The binder covers an exposed β-strand of a Saccharomycetales dTMP kinase, along with the helices on either side. Every structure here is computed, and every verdict on binding is a prediction drawn from a modeled interface, with nothing measured.

Target: MTRGRLILIEGLDRTGKTTQSNILLDKLKPNATLIKFPDRSTEIGQLIDKYLTDRSFVLPDQAVHLLFSANRWEVAQSIRELLLAGKHVVLDRYVYSGIAYSAAKGVAGMDRNWCLQPDKGLLKPDLTIFLTNANVCENQSRQGFGDERYEVSEFQQEVKKQFYKVFEDLEKNKIP

Starting 64-residue minibinder: MRVRVERTDDGSYAIYFGDDNEPVLTLKAKSFKLLFPPLDFDDDDDDDDDSIIIIEFDDDDDDD

The predicted pose of the binder on its target:
């Protein structure tokens, strides 16, 4: 078998997701690559970065959602090529983050189904690992939490709820 | 593809793809839940290859 596996790690901010992604990469053989979303190094990614780090930079919520999706599409072919070459790909956030974070905003018309549509056709993960903490609140004051637009405790709690709704949708075969 | 999870002797969870003898990864966690368990309804062998694992951990507490 020569095809690589696509492994997705999802979770809230400050769940140790970056640490766990690096641990997974270290355990996979040297034929593995880590890709983080959003990829802030692209021109689209730089707009996303500005939105996340500069609270005075205003974009319509629909436009923001579409930028995150476009950012994932920028690397879709590269992921496919890595997998075909027998290399594993570990994703730190992907489609489920896109749905959960946008739906958590509660904007009329931006339900989970709407949020999914621009990502349809992206490669499906072979395995998704969702990382969560039972009691995480006391660790959220560490190292940079609160610096970016979405790093608000109340919002993160709504995002957690939306992740579980996404997984419920998957069980009901509502997300292909 | 099916995902199998086995608890190791040291209390970790080893995750396997299909019939592989080597785990794809091994995790230490306080709790572990497989959303698409190999038992019943959503894993019917059609060509269903998405597996979702929820891992809940509490790193502040080393057990007892």
């Amino acid at each position: 078998m020569t095809r690589g596996r696509l492994i997705l790690i999802e979770g809230l901010d400050r769940t140790g997701k970056t640490t766990q992604s690096n641990i997974l990469l270290d355990k996979l053989k040297p034929n593995a690559t880590l890709i983080k979303f959003p990829d802030r190094s692209t021109e689209i990614g730089q707009l996303i970065d500005k939105y996340l780090t500069d609270r005075s930079f205003v974009l319509p919520d629909q436009a923001v959602h579409l930028l995150f999706s476009a950012n994932r599409w920028e690397v879709a072919q590269s992921i496919r090529e890595l997998l075909l070459a027998g290399k594993h790909v570990v994703l730190d956030r992907y489609v489920y983050s896109g749905i959960a974070y946008s739906a958590a905003k509660g904007v009329a018309g931006m339900d989970r189904n709407w949020c999914l549509q621009p990502d349809k056709g992206l490669l499906k993960p072979d395995l998704t690992i969702f990382l969560t903490n039972a009691n995480v609140c006391e660790n959220q004051s560490r190292q940079g939490f609160g610096d970016e637009r979405y790093e608000v405790s109340e919002f993160q709690q709504e995002v957690k709820k939306q992740f579980y709704k996404v997984f419920e949708d998957l069980e009901k075969n509502k997300i292909p | 593809m099916r995902v199998r999870v086995e608890r190791t002797d040291d209390g970790s969870y080893a995750i396997y793809f299909g019939d592989d003898n080597e785990p794809v990864l091994t995790l230490k966690a306080k709790s572990f839940k497989l959303l698409f368990p190999p038992l019943d309804f959503d894993d019917d062998d059609d060509d269903d290859d998405d597996s979702i694992i929820i891992i809940e951990f509490d790193d502040d507490d080393d057990d007892d």

At the start, binder residues 51 to 57 pair through their backbone with target Thr128, Phe130 and Thr132. Each trial mutates the template, meaning the best design so far.

Trial 1 makes D50A and F57L. Binder Asp50 forms a salt bridge with target Lys124, and Phe57 lies against target Leu131 and Asn133. In this model, the pair appears to improve binding, so it enters the template. Ala50 only grazes the target, while Leu57 meets target Thr15 and keeps the backbone bond to Thr132. Neither the salt bridge nor the ring seems essential.

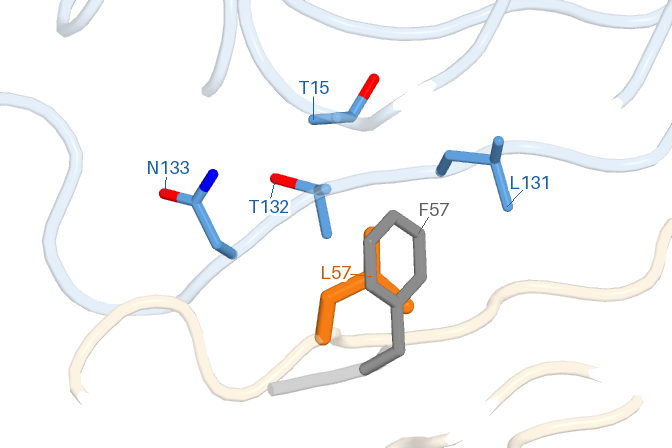
F57L near target Thr15, Leu131, Thr132 and Asn133, with the old side chain gray, the new one orange and target residues blue. These views use one predicted model apiece and draw its polar contacts as dashes; a bond that most other predictions lack is treated as absent in the text.

Trial 2 combines F36P and D42L. Binder Phe36 rests on target Leu170 and Glu171, and Asp42 brushes target Arg5. The predicted result is a gain over the template, and both are kept. Neither new residue holds a steady contact, but the pose shifts and binder Lys33 forms a salt bridge with target Glu171. The benefit may come from that repositioning.

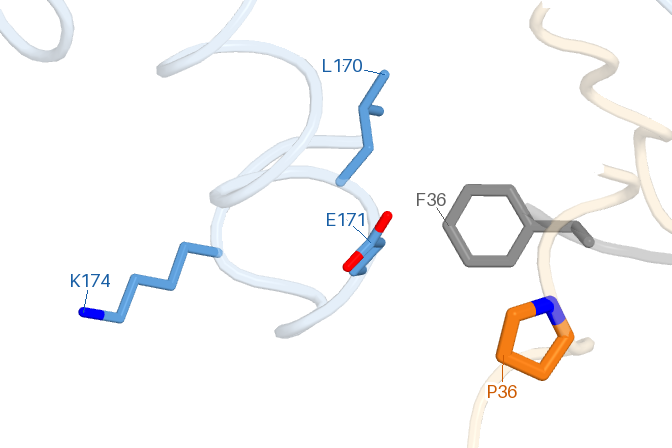
F36P beside target Leu170, Glu171 and Lys174.

Trial 3 tests M1K and L39Y. Binder Met1 touches target Arg5, Asp126 and Leu127, while Leu39 skims target Asn173. The variant's affinity probably sinks below the template's. Neither replacement settles against the target, and lysine may be a poor substitute for a nonpolar chain beside positive Arg5.

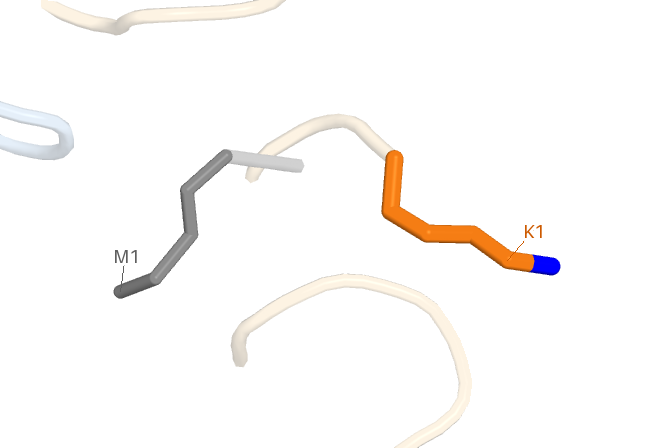
M1K, with the old binder laid onto the new pose and no target residue close enough to draw.

Trial 4 pairs L39F with I54V. Binder Leu39 is again just at target Asn173, and Ile54 sits against target Phe130 and Phe167. This variant is predicted to be less able to bind. In a shifted pose, Phe39 reaches target Asn173 and Pro176, and Val54 keeps both aromatic partners. The contacts do not explain the loss, though valine may fill the space less well.

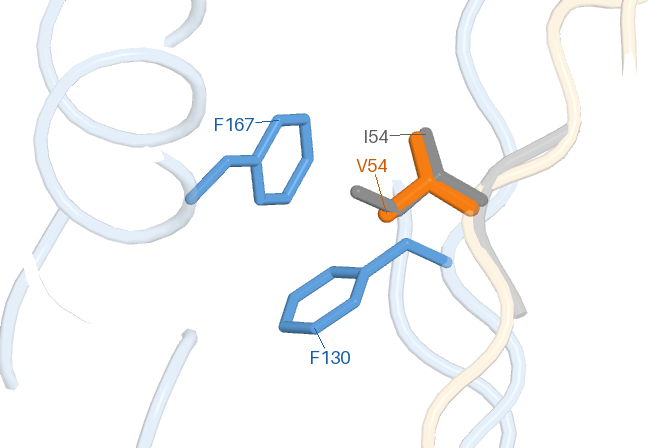
I54V against target Phe130 and Phe167.

Trial 5 introduces L27A and L35T. Binder Leu27 contacts target Gln20, and Leu35 contacts target Glu171. Probably, these mutations leave the binder binding far less tightly. The model cannot place it reliably, so new contacts are unknown. Shrinking both strand leucines could weaken the interface or the binder's own fold.

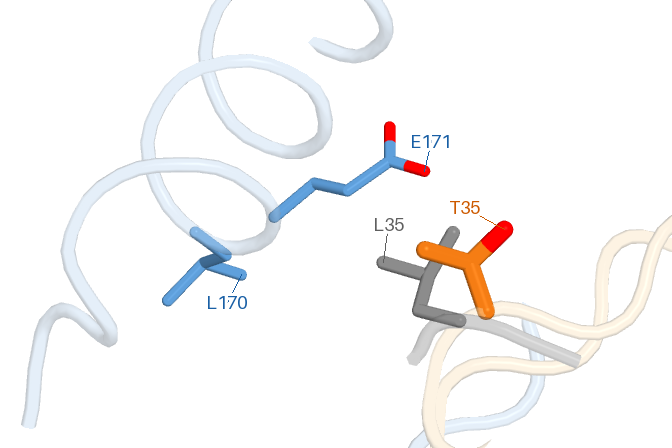
L35T near target Leu170 and Glu171.

Trial 6 makes L27E, K33R and P38Y. Binder Leu27 leans on target Gln20, Lys33 pairs with target Glu171, and Pro38 grazes target Asn173. Binding is expected to decrease sharply. Glu27 hydrogen-bonds to Gln20 and Arg33 keeps the salt bridge, but Tyr38 finds no stable partner and binder Leu25 leaves target Leu24. This trial and trial 5 both remove Leu27, suggesting that its nonpolar bulk matters, although neither isolates it.

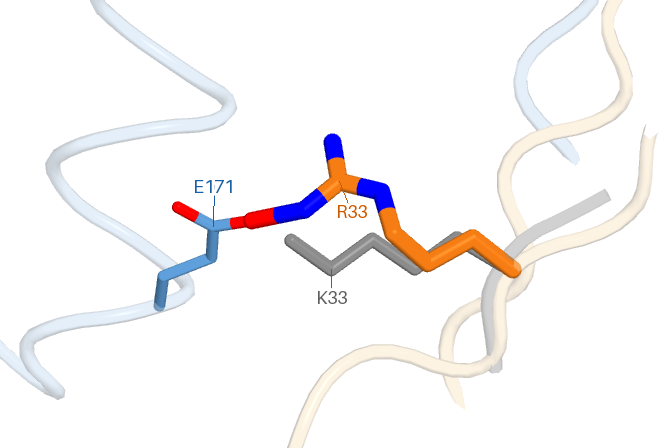
K33R beside target Glu171.

Trial 7 tests F17T and E56N. Binder Phe17 covers target Ile7, Leu28 and Leu127, and Glu56 touches target Thr132. In this model, the pair appears to leave binding about the same, and the template stands. Both replacements make only faint contact. The ring's hydrophobic packing may be worth less than it looks, unless Asn56 offsets its loss.

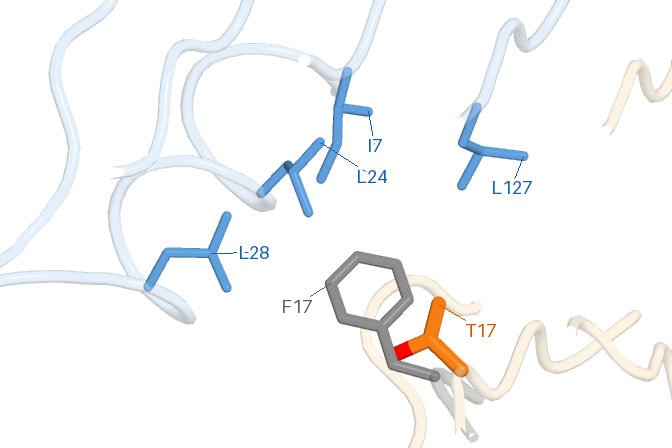
F17T near target Ile7, Leu24, Leu28 and Leu127.

Trial 8 brings P37V, P38K and D45L into the binder's long loop. Pro37 and Asp45 have no steady partners, and Pro38 skims target Asn173. The computed result is a gain, and all three join the template. Val37 and Lys38 touch the target only lightly, but Leu45 nestles among target Arg3, Arg80, Leu83 and Leu123. Binder Leu39 also reaches target Lys124 and Leu170. New nonpolar burial is a plausible cause, and removing the prolines may let the loop adapt.

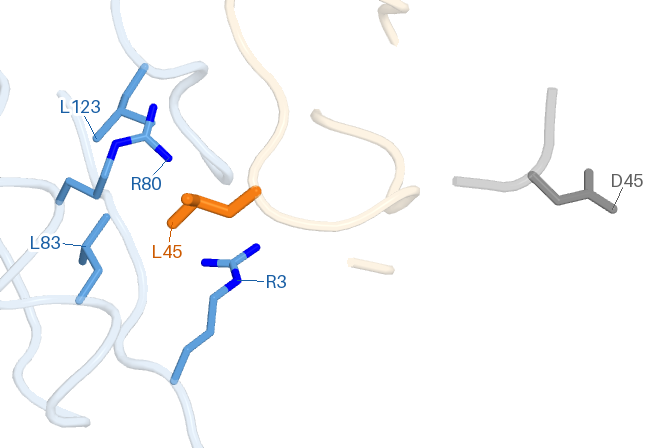
D45L among target Arg3, Arg80, Leu83 and Leu123, with the old binder laid onto the new pose.

Trial 9 combines F41V, I52T and I53V. Binder Phe41 contacts target Leu116, Lys120 and Ile175, Ile52 contacts target Tyr96, Thr128 and Phe167, and Ile53 lies on target Leu127. Affinity probably falls below the template's. Val41 keeps much of its site, but Thr52 retains only a trace of contact with Thr128, and Val53 loses Leu127 and a backbone bond to target Phe130. Polar threonine likely suits the aromatic surface poorly.

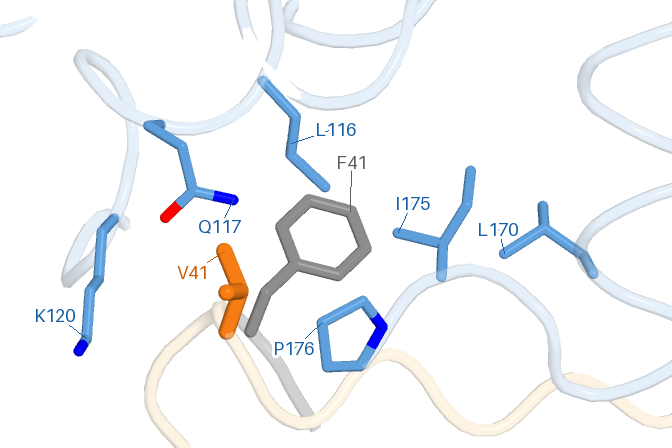
F41V near target Leu116, Gln117, Lys120, Leu170, Ile175 and Pro176.

Trial 10 makes I15T and D44E. Binder Ile15 rests on target Ile129, and Asp44 forms a salt bridge with target Lys124. The variant is predicted to be less able to bind. Glu44 preserves the bridge, whereas Thr15 gives up Ile129 and only brushes target Leu127. That lost hydrophobic contact is the likelier cause.

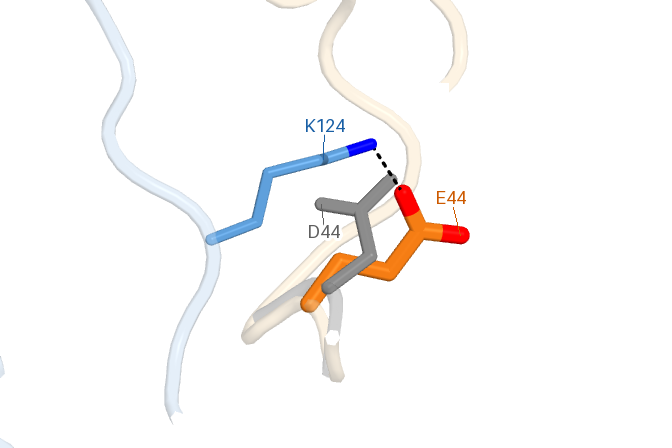
D44E beside target Lys124.

Trial 11 introduces L39S and S51Y. Binder Leu39 touches target Lys124 and Leu170, and Ser51 bonds through its backbone to target Asp126 and Thr128. Probably, the pair leaves the binder binding more tightly, and it is carried forward. Tyr51 keeps the same bonds. Ser39 hydrogen-bonds to target Asn173, and both it and binder Lys38 make backbone bonds with Leu170. Binder Leu42 now reaches target Tyr96. A small polar residue may let the loop lie closer than the aromatics tried at 39 do.

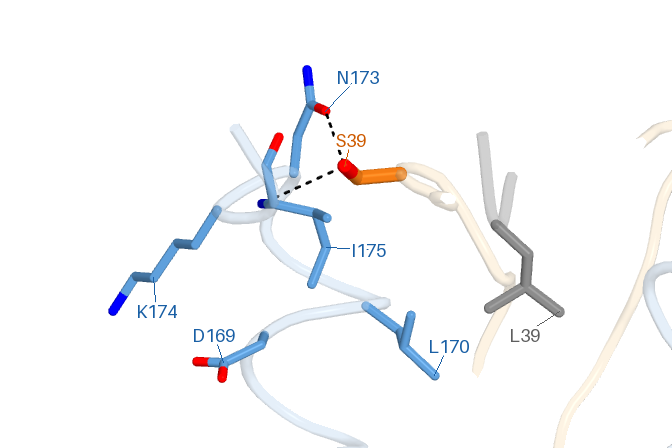
L39S near target Asp169, Leu170, Asn173, Lys174 and Ile175, with the old binder laid onto the new pose.

Trial 12 tests D49S and A50G. Binder Asp49 grazes target Asp126, and Ala50 sits against target Lys124 and Asp126. Binding is expected to decrease relative to the template. Both new residues make only glancing contact, and binder Asp48 loses its salt bridge to target Arg5. Glycine removes a methyl group and may loosen the start of the pairing strand.

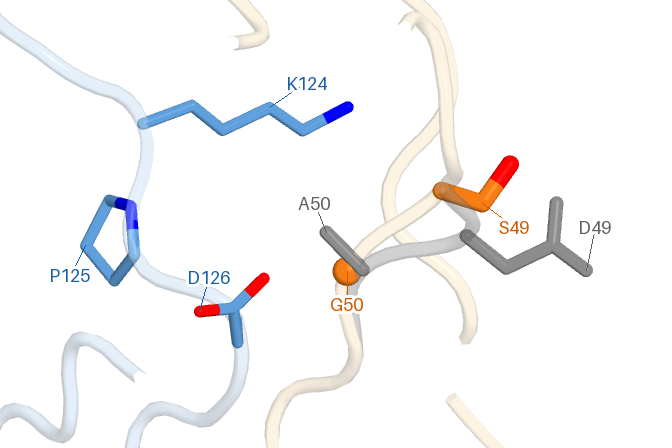
A50G and D49S near target Lys124, Pro125 and Asp126.

Trial 13 pairs I53V with D64Q. Binder Ile53 touches target Leu127 and bonds to the backbone of target Thr128 and Phe130, while Asp64 has no steady partner. In this model, the pair appears to improve binding, and both enter the template. Val53 loses Leu127 but keeps its backbone bonds, and Gln64 stays free. Binder Ile15, Phe17 and Pro23 gain contacts with target Ile129, Arg5 and Lys27, respectively, perhaps through a small adjustment in fit. Valine's success here suggests that the loss in trial 9 owes more to the other mutations.

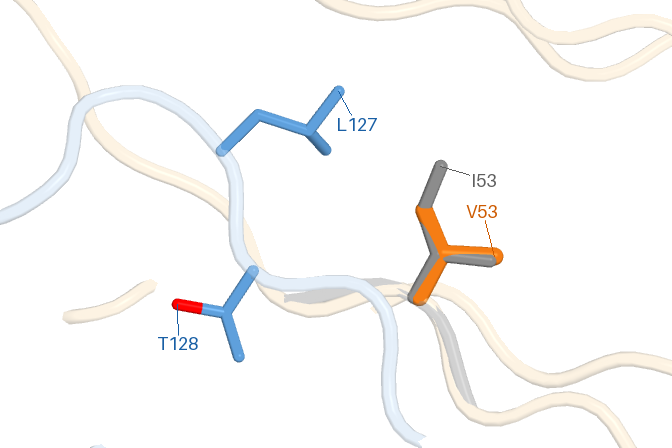
I53V beside target Leu127 and Thr128.

Trial 14 makes L42Q and D46T. Binder Leu42 now lies among target Val95, Tyr96, Leu122 and Lys124, and Asp46 forms a salt bridge with target Arg3. The predicted result is a large loss. Gln42 makes no lasting contact, Thr46 merely brushes Arg3, and binder Lys38 loses its backbone bond to target Leu170. Losing a hydrophobic anchor and a charge pair together probably unseats the loop.

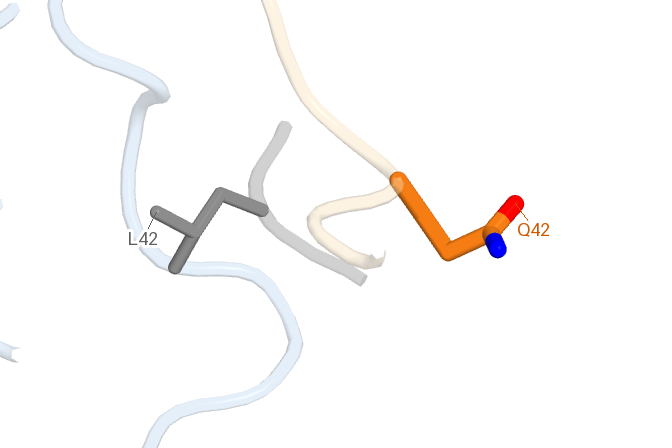
L42Q, with the old binder laid onto the new pose and no target residue close enough to draw.

Trial 15 combines I15T, F17P and F41L. Binder Ile15 touches target Ile129, and Phe17 covers target Arg5, Ile7 and Leu127. Binder Phe41 sits among target Val95, Leu116, Lys120, Leu170 and Ile175. Affinity probably sinks far below the template's. Thr15 and Pro17 lose touch with the target, and Leu41 gives up Val95, Lys120 and a backbone bond to target Gly121. Since threonine at 17 seems tolerated, proline may do harm by disrupting the binder's strand, adding to the lost packing.

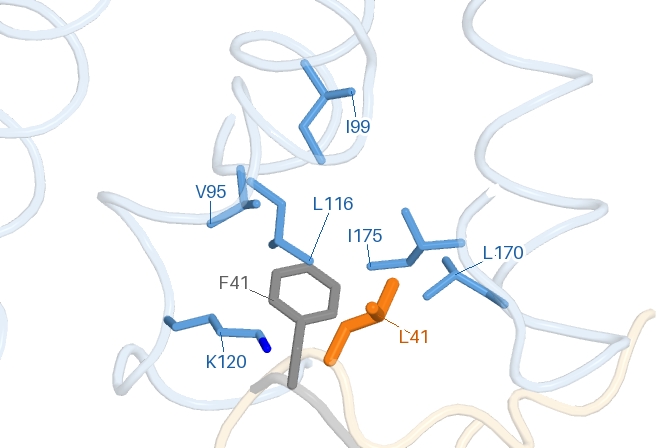
F41L near target Val95, Ile99, Leu116, Lys120, Leu170 and Ile175.

Trial 16 tests L25F and I54F. Binder Leu25 rests on target Ile129, and Ile54 on target Phe130, Tyr164 and Phe167. This variant is predicted to be less able to bind. Phe25 adds target Leu24, but Phe54 loses Tyr164, and binder Lys38 parts from target Leu170 and Glu171. The rings may be too bulky. Both smaller and larger residues at 54 appear in designs predicted to be weaker, hinting at a fit for isoleucine.

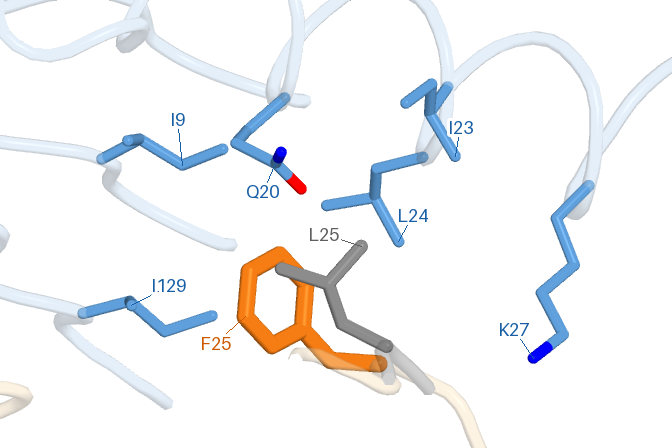
L25F near target Ile9, Gln20, Ile23, Leu24, Lys27 and Ile129.

The best design is that of trial 13, predicted to bind far better than the start, with a confidently modeled interface. It carries F36P, P37V, P38K, L39S, D42L, D45L, D50A, S51Y, I53V, F57L and D64Q.

Final sequence: MRVRVERTDDGSYAIYFGDDNEPVLTLKAKSFKLLPVKSDFLDDLDDDDAYIVIIELDDDDDDQ

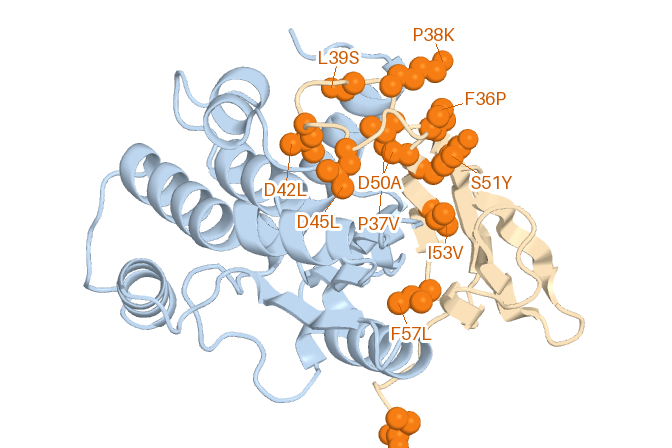
The whole final complex, with the target pale blue, the binder pale orange and the side chains that differ from the start as orange spheres.

The predictions favor a binder strand, residues 51 to 57, paired with target Asp126 to Thr132, with isoleucines at binder 52 and 54 facing target Phe167 and valine sufficing at 53. They also favor a loop anchored by nonpolar side chains: binder Phe41 by target Leu116 and Ile175, Leu42 by Val95 and Tyr96, and Leu45 by Leu83 and Leu123. A small polar residue at binder 39 suits the surface near target Leu170 and Asn173, and acidic residues at 44, 46 and 48 complement target Lys124, Arg3 and Arg5. Binder Ile15, Leu27 and Leu35 are best left aliphatic. The modeled losses argue against polar residues at these hydrophobic anchors, aromatics at 39 or 54, proline at 17 and glycine at 50. Because every trial changes several residues at once, each single-position preference remains an inference.